A histidine on a target helix lies at the center of this site, surrounded by framework, CDR2 and CDR3 residues of the starting nanobody. The target is a putative single-stranded DNA binding protein from Caulacanthus. None of these binders has been made or assayed; structures and binding effects alike are computed.

Target sequence: MNVFIVTCKIISQPRLLRYKKKPLTTVIVLLYNNKTDKPLYHVTASARGKLGAELFHLYKQGDLVIVEGTIEIKKEKIYLNSSYPKNVKTINLKIITIHPTHHILEFKT

Starting nanobody: QVQLVETGGGSVQAGDSLTLSCAASERISSFNALGWYRQVPGKEREPVAALRTRSGSTNYADSVEGRFTISRDNAKNTMYLRMSSLKPEDTAVYYCAAIMYVPGRGALDYWGQGTQVTVSS

Backbone model:
């Protein structure tokens, strides 16, 4: 299992869903290319439990964050106006830790 | 330590409204976020609503969007959850929470004792 640490920008409001009867918080993020500062991908990031609650409560659209997590690639079949299905890969970022960059949150010291 | 006390829970009929209050022992403006959770027996506690204190931005679980409103009164050191168009599936113990991010330690959350909301059909 490969663990990544990446800077990303939150581009959606964190959403609380139920998946297999358990709460899951999801958010769409932009991942950045280290050398060009251009976005690499829009990906769905997700978290459960205490971390999912943290994502839901503390972070909002526009926040620049540092995420430690793992990448999951799902293969799905889709049918357009064709008898031949196309395989589509989607990327999901499973969050292990999340940290704000700079002082985007209010801190009590 | 930080103490949070929920009031305003009770039994109501589907379609009714109810407002929960949460009084804090510390200034609520000093936390990074205020929020509400709920828990149904046998299930994990889940977030319901959030208010980020500096920006004023809010967040709601999909199941309550458009029906619930989180708010605060800094002068009374109290946060609120206004619940309208209540449904039987809103039946749960509701907890208020105050959340502070501490560099090097992460998010610290403080919870109240909870208040029961029961919605009959």
């Amino acid at each position: 299992m490969n663990v990544f640490i990446v800077t990303c920008k939150i581009i959606s409001q964190p959403r609380l869903l139920r998946y297999k009867k358990k709460p899951l918080t999801t958010v769409i993020v932009l991942l950045y290319n280290n050398k060009t500062d251009k976005p690499l991908y829009h990906v769905t990031a997700s978290a459960r439990g205490k971390l999912g609650a943290e994502l839901f409560h503390l972070y909002k659209q526009g926040d620049l964050v540092i995420v430690e997590g793992t990448i999951e690639i799902k293969k799905e079949k889709i049918y357009l106006n064709s008898s031949y299905p196309k395989n589509v890969k989607t990327i999901n970022l499973k969050i292990i830790t999340i940290h704000p960059t700079h002082h985007i949150l209010e801190f009590k010291t | 330590q930080v103490q949070l006390v929920e009031t305003g829970g009770g039994s109501v009929q589907a379609g009714d409204s109810l407002t929960l209050s949460c009084a804090a022992s510390e200034r609520i403006s000093s936390f990074n976020a205020l929020g509400w959770y709920r828990q149904v027996p046998g299930k994990e506690r889940e977030p319901v609503a959030a208010l980020r204190t500096r920006s004023g931005s809010t967040n709601y679980a999909d199941s309550v969007e458009g029906r619930f409103t989180i708010s605060r009164d800094n002068a009374k050191n109290t946060m609120y959850l206004r619940m309208s168009s209540l449904k039987p599936e809103d039946t749960a113990v509701y907890y208020c929470a105050a959340i502070m991010y501490v560099p090097g330690r992460g998010a610290l959350d403080y919870w109240g004792q909870g208040t029961q909301v029961t919605v009959s059909s």

Numbering is sequential along each chain, with no antibody scheme, and residues are the binder's unless assigned to the target. Each step is compared with the parent sequence, the best design so far, which carries forward unless replaced.

## Step 1

Thr53His and Arg54Pro alter CDR2, where Thr53 has no steady contact and Arg54 rests against target Glu106. Predicted affinity decreases sharply, and no reliable pose emerges. Proline may distort the loop, though either edit could be responsible.

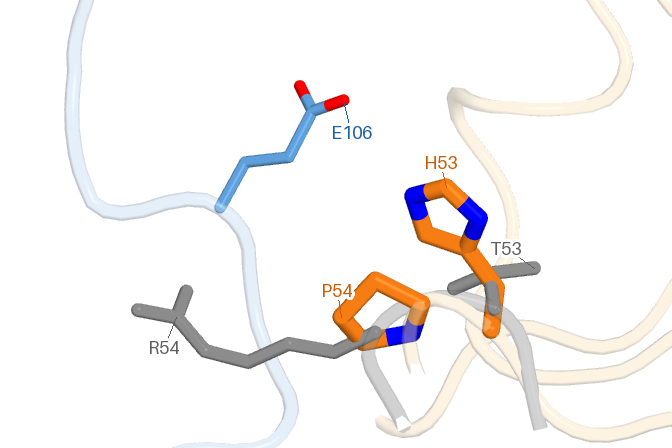
Arg54Pro and Thr53His near target Glu106, with old side chains gray, new ones orange and target residues blue. In every panel, a dashed line is a polar contact in that particular model; only those that persist from model to model count as bonds in the text.

## Step 2

The edits are Ala50Phe, Arg52Asn, Asn59Leu and Tyr101Arg. Ala50 touches target Phe56 and His57, Arg52 and Asn59 hydrogen-bond to nearby target backbone, and Tyr101 covers target Pro100 and Leu105. The set is predicted to be very harmful. The binder cannot be placed confidently, perhaps because several anchors change together.

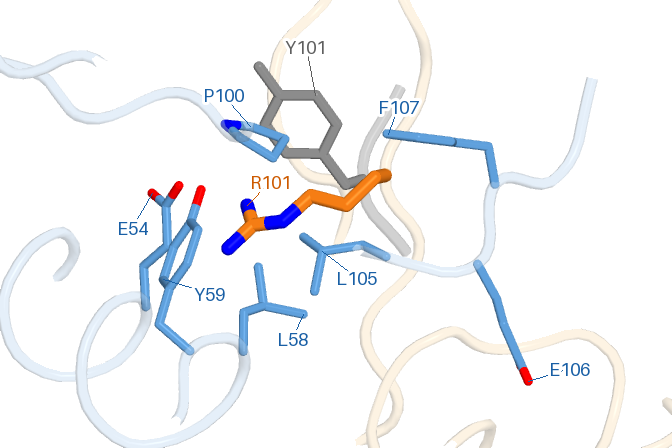
Tyr101Arg, overlaid on the parent pose, near target Leu58, Pro100 and Leu105.

## Step 3

Arg54Ser, Tyr101Lys, Ala107Leu and Asp109Phe replace residues touching, respectively, target Glu106, Pro100, Glu54 and, faintly, Lys50. The combination is computed to be strongly unfavorable, without a dependable pose. Lysine plausibly suits the tyrosine's nonpolar patch poorly.

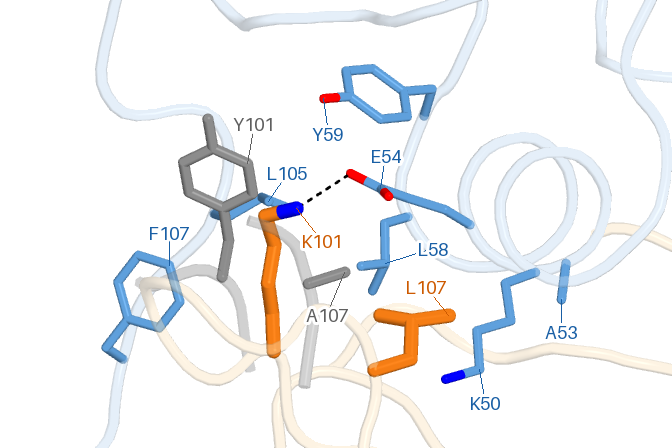
Tyr101Lys and Ala107Leu near target Glu54, Leu58 and Leu105.

## Step 4

Arg52Tyr and Asn59Phe replace two partners of the target backbone, while Ser55Gln and Ile99Gln change residues lying against target Lys60 and Leu58, respectively. This variant is expected to be a much weaker binder. Its placement is uncertain; aromatic rings probably cannot reproduce the original hydrogen bonds.

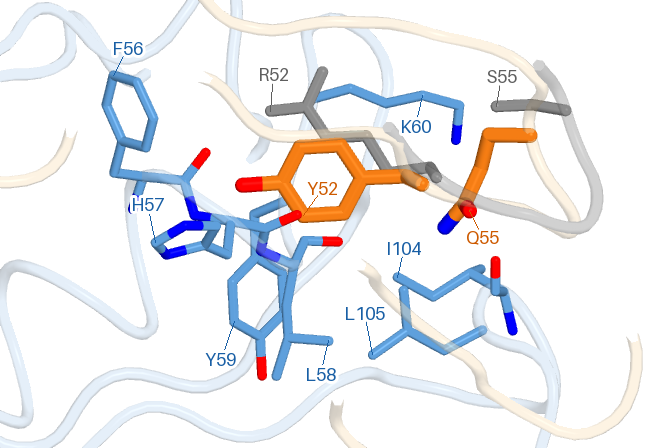
Arg52Tyr and Ser55Gln, overlaid on the parent pose, beside target Phe56 through Lys60.

## Step 5

Asn32Ser and Ala50Ile come together. Asn32 grazes target Leu58 and Leu105 through Phe107, and Ala50 sits against target Phe56 and His57. The pair is predicted to diminish binding greatly, leaving no trustworthy pose. Position 50 may need a side chain both small and nonpolar.

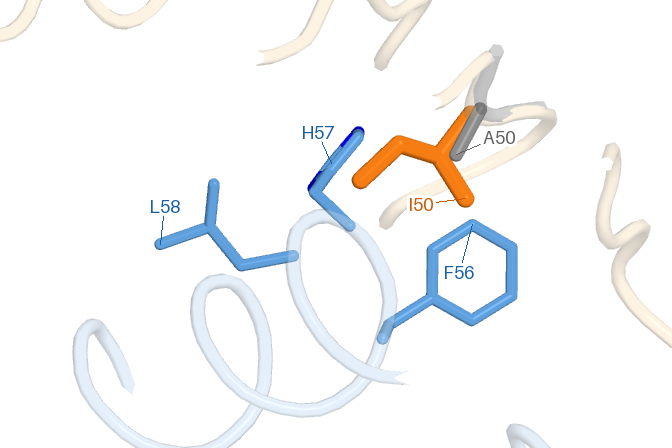
Ala50Ile, overlaid on the parent pose, against target Phe56, His57 and Leu58.

## Step 6

Phe31Tyr and Met100Glu change residues without steady contacts; Arg52Tyr and Ser55Asp change two that touch target Lys60. Predicted affinity decreases steeply, and the pose is unresolved. Losing Arg52's hydrogen bonds is one plausible cause.

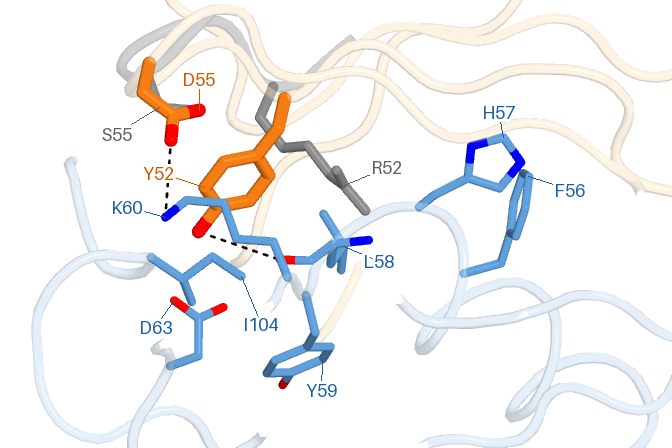
Arg52Tyr and Ser55Asp near target His57, Lys60 and Asp63.

## Step 7

Arg54Val replaces the neighbor of target Glu106, and Asn59Ser shortens a side chain bonded to the backbone of target Pro14 and Phe56. Together they are predicted to be very harmful. No convincing complex forms, and serine may be unable to bridge those two segments.

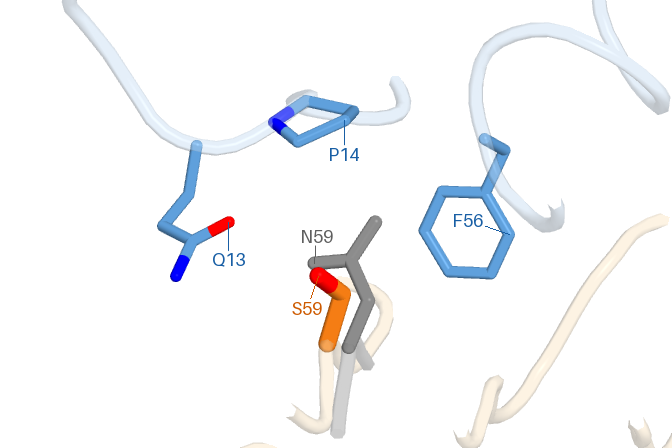
Asn59Ser beside target Gln13, Pro14 and Phe56.

## Step 8

Asn32Lys and Tyr101Met both face the target loop around Leu105, which Asn32 brushes and Tyr101 leans on. The result is computed to be highly unfavorable. With no reliable pose, loss of the tyrosine ring is only a candidate explanation.

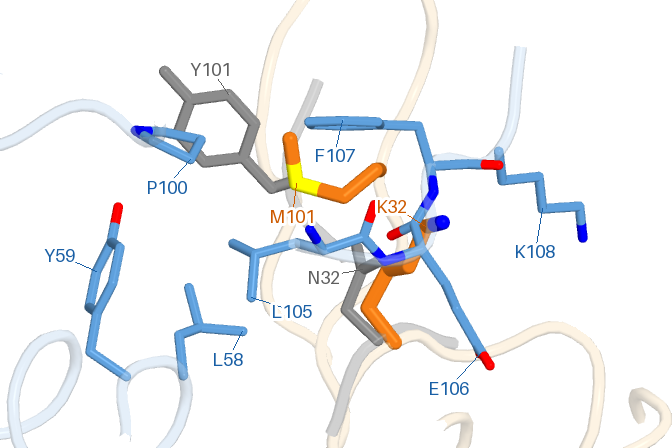
Tyr101Met and Asn32Lys, overlaid on the parent pose, near target Pro100 and Leu105 through Lys108.

## Step 9

Ser55Asp changes a residue touching target Lys60, and Leu108Tyr one with no steady contact. The pair is predicted to boost binding greatly, and this variant becomes the parent sequence.

Asp55 forms a salt bridge with target Lys60, while Tyr108 finds no lasting partner. Arg54 now touches target Lys60, pairs with target Asp63 and bonds to the backbone of target Leu58. Some contacts lapse, including Arg52's hydrogen bond to target Phe56. The new charge network likely explains the gain. Ser55Asp also appears in step 6, where its companions may mask a benefit.

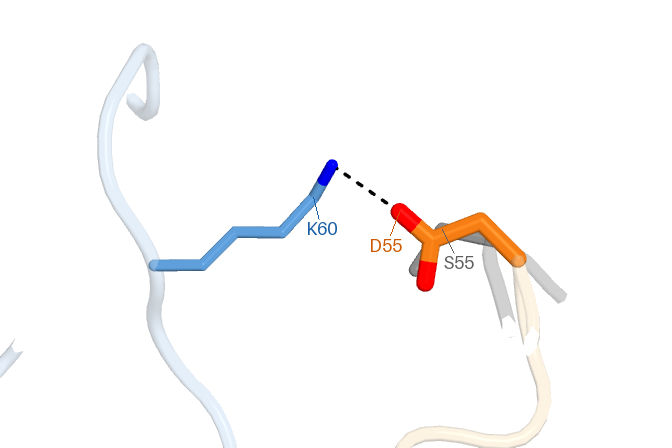
Ser55Asp beside target Lys60.

## Step 10

The edits are Ser29Trp, Ala33Asn, Ala50Ser and Asp55Arg. Ser29 skims target Lys108, both alanines touch target His57, and Asp55 pairs with target Lys60. Predicted affinity decreases markedly, with no settled pose. Arginine probably repels the lysine, and polar groups may fit the alanine sites badly.

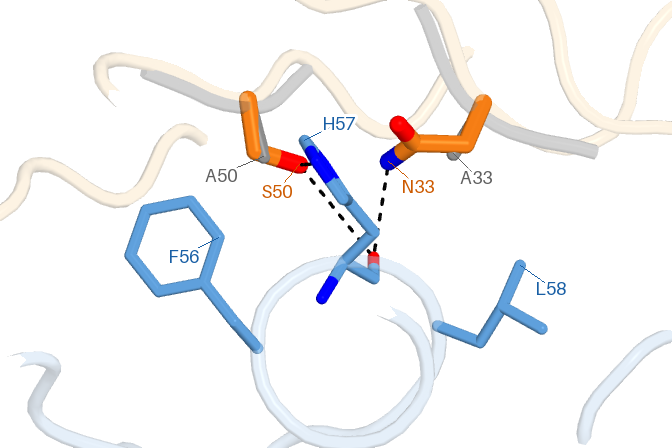
Ala50Ser and Ala33Asn around target Phe56, His57 and Leu58.

## Step 11

Ile28Leu, Thr53Asp and Met100Leu replace residues lacking steady contacts, and Asp109Thr one that just reaches target Lys50. The set is predicted to be helpful, and all four edits enter the parent sequence.

Target Lys108 now makes a salt bridge with Asp53, lies against Leu100 and Asn32, and hydrogen-bonds to Ser29's backbone. Leu28 and Thr109 have no stable partners. Enclosing the lysine, with an acid for its charge and leucine for its hydrocarbon stem, is the likely benefit, though no edit is isolated.

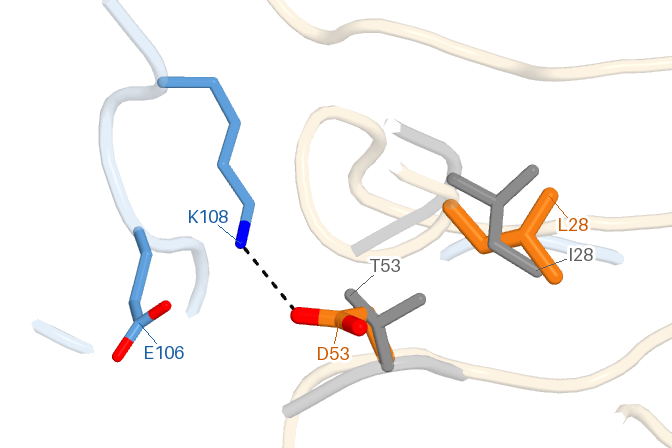
Thr53Asp and Ile28Leu with target Glu106 and Lys108.

## Step 12

Ser57Asp alters a marginal contact with target Lys60, and Tyr101Ile replaces the ring on target Pro100 and Leu105. A much weaker binder is expected. Asp57 makes no steady contact, while Ile101 touches target Leu58 and Leu105 but misses Pro100. Nonpolar character alone seems insufficient at position 101.

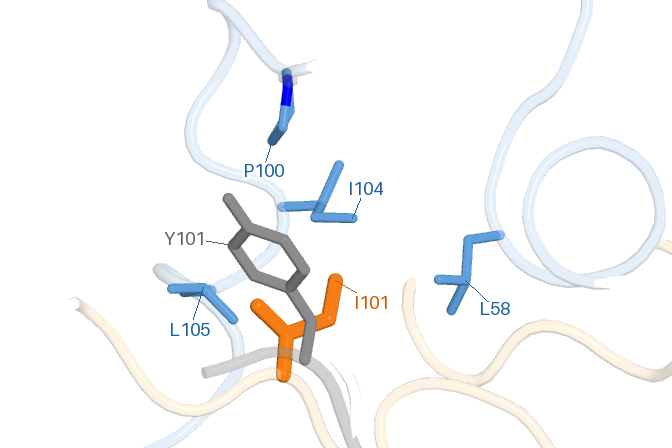
Tyr101Ile among target Leu58, Pro100 and Leu105.

## Step 13

Asp53Tyr and Leu100Tyr change two partners of target Lys108, Ile99His a neighbor of target His57 and Leu58, and Tyr101Met the ring on target Pro100 and Leu105. The set is computed to be strongly unfavorable.

Tyr53 touches target Phe107 instead, and Tyr100 disengages. Binder His99 keeps the same neighbors, and Met101 trades target Leu105 for Leu58. Releasing the lysine probably contributes.

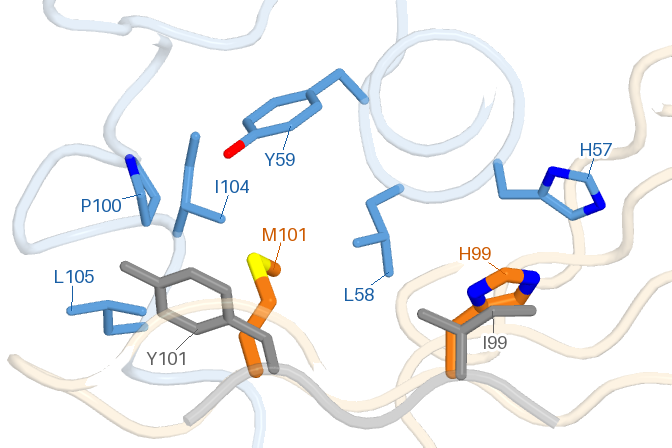
Tyr101Met and Ile99His near target His57, Leu58 and Pro100.

## Step 14

Thr58Ile edits a residue whose backbone bonds to target Gln13, and Ile99Asp one resting on target His57 and Leu58. The pair is predicted to diminish binding severely. No pose is dependable, but a charge beside that leucine is plausibly costly.

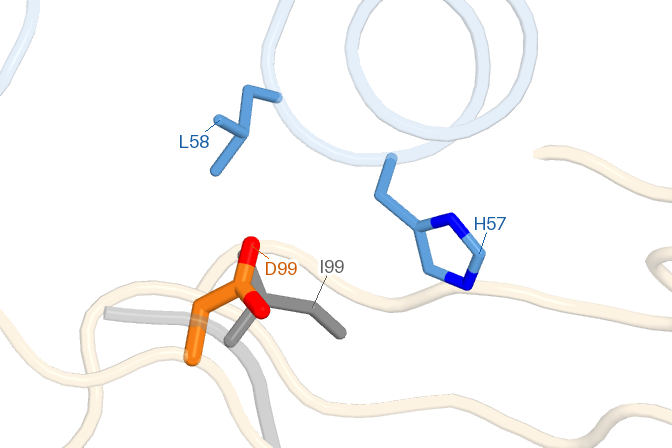
Ile99Asp, overlaid on the parent pose, against target His57 and Leu58.

## Step 15

Asn59Met replaces an amide bonded to target Gln13, Pro14 and Phe56; Ala107Gln enlarges a residue contacting target Lys50 and Glu54. Predicted affinity decreases greatly, and placement becomes uncertain. Methionine, like the earlier replacements at 59, presumably cannot match asparagine's hydrogen bonding.

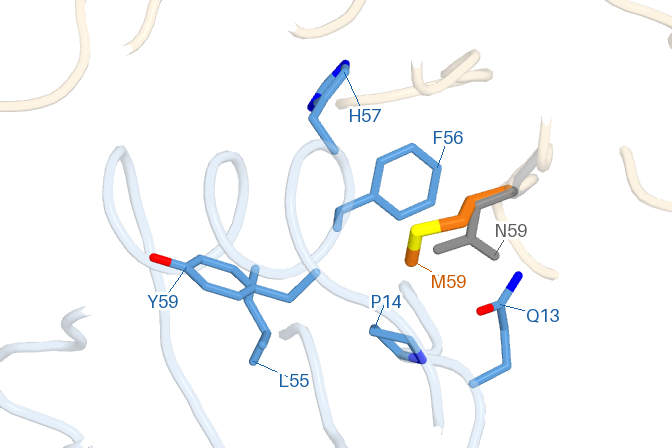
Asn59Met, overlaid on the parent pose, near target Gln13, Pro14 and Phe56.

## Step 16

Asp53Val and Asp55Ser replace the partners of target Lys108 and Lys60, while Tyr101Lys and Pro103Tyr change residues on target Leu105 and Phe107. These edits are predicted to be very harmful.

Both aspartate salt bridges vanish. Lys101 gains one with target Glu54, and Tyr103 still touches target Phe107, but this apparently cannot compensate.

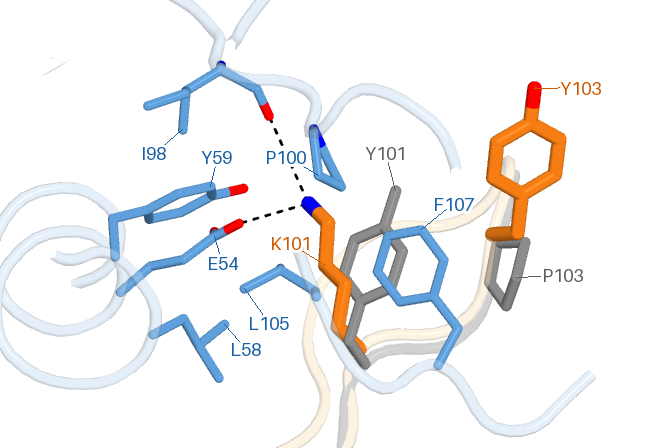
Tyr101Lys and Pro103Tyr near target Glu54, Leu105 and Phe107.

## Step 17

Leu28Ile and Asp55Ser restore two starting residues. Leu28 has no steady contact, and Asp55 pairs with target Lys60. The variant is expected to be a far weaker binder.

Ser55 only grazes the lysine, and Arg54 loses its hold on target Leu58 and Lys60. Since Ile28 also lacks contacts, this points to Asp55, as step 9 does, without strictly isolating it.

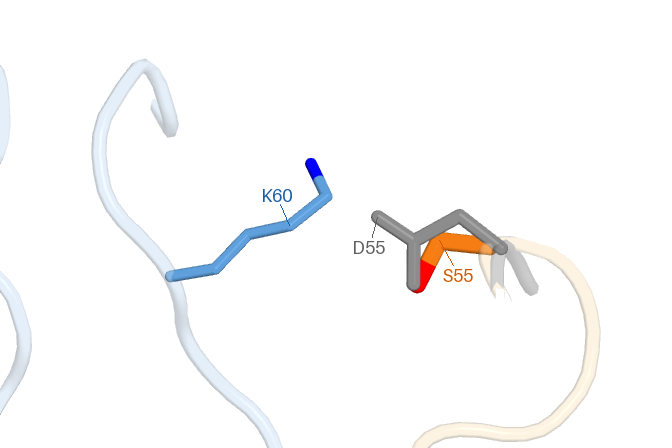
Asp55Ser beside target Lys60.

## Step 18

Ala50Pro, Arg52Gln and Asn59Tyr alter the cluster around target Phe56 and His57, and Asp53Tyr replaces the partner of target Lys108. The combination is computed to be highly unfavorable, with no credible pose. It likely disrupts both the central hydrogen bonds and a salt bridge.

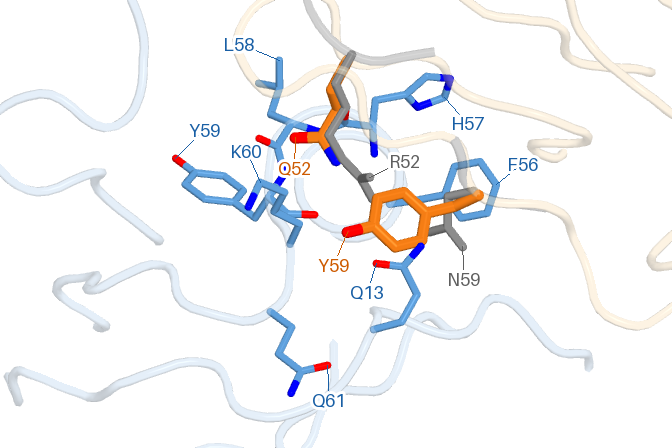
Arg52Gln and Asn59Tyr, overlaid on the parent pose, near target Gln13, Phe56 and His57.

## The resulting design

The best design comes from step 11 and is expected to be a much stronger binder than the start. It carries Ile28Leu, Thr53Asp, Ser55Asp, Met100Leu, Leu108Tyr and Asp109Thr, and its interface is modelled with confidence.

Final sequence: QVQLVETGGGSVQAGDSLTLSCAASERLSSFNALGWYRQVPGKEREPVAALRDRDGSTNYADSVEGRFTISRDNAKNTMYLRMSSLKPEDTAVYYCAAILYVPGRGAYTYWGQGTQVTVSS

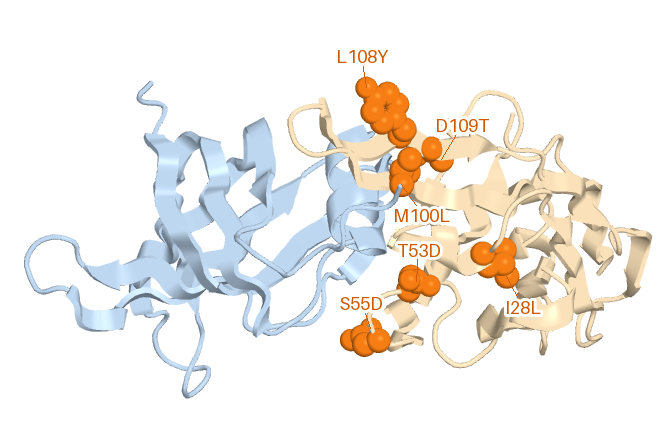
The final complex, with the target pale blue, the binder pale orange and side chains that differ from the start as orange spheres.

## What this target wants

The predictions favor aspartates at binder positions 53 and 55, facing target Lys108 and Lys60, supported by Leu100 against the former and Arg54 paired with target Asp63. Placement seems to matter, since an aspartate at 57 finds no partner.

Around target Phe56, His57 and Leu58, they favor small Ala33 and Ala50, nonpolar Ile99, and Arg52 and Asn59 for hydrogen bonds to the target backbone. The Tyr101 ring suits target Pro100 and Leu105. Framework Tyr37 and Pro47 add packing, and Glu46 and Asp62 pair with target Arg18 and Arg15, though no step varies them.

The predictions argue against removing either new aspartate, adding bulk or polarity at 50, making 99 polar, or replacing Arg52, Asn59 or Tyr101. Because every step combines edits, each single-position preference remains an inference.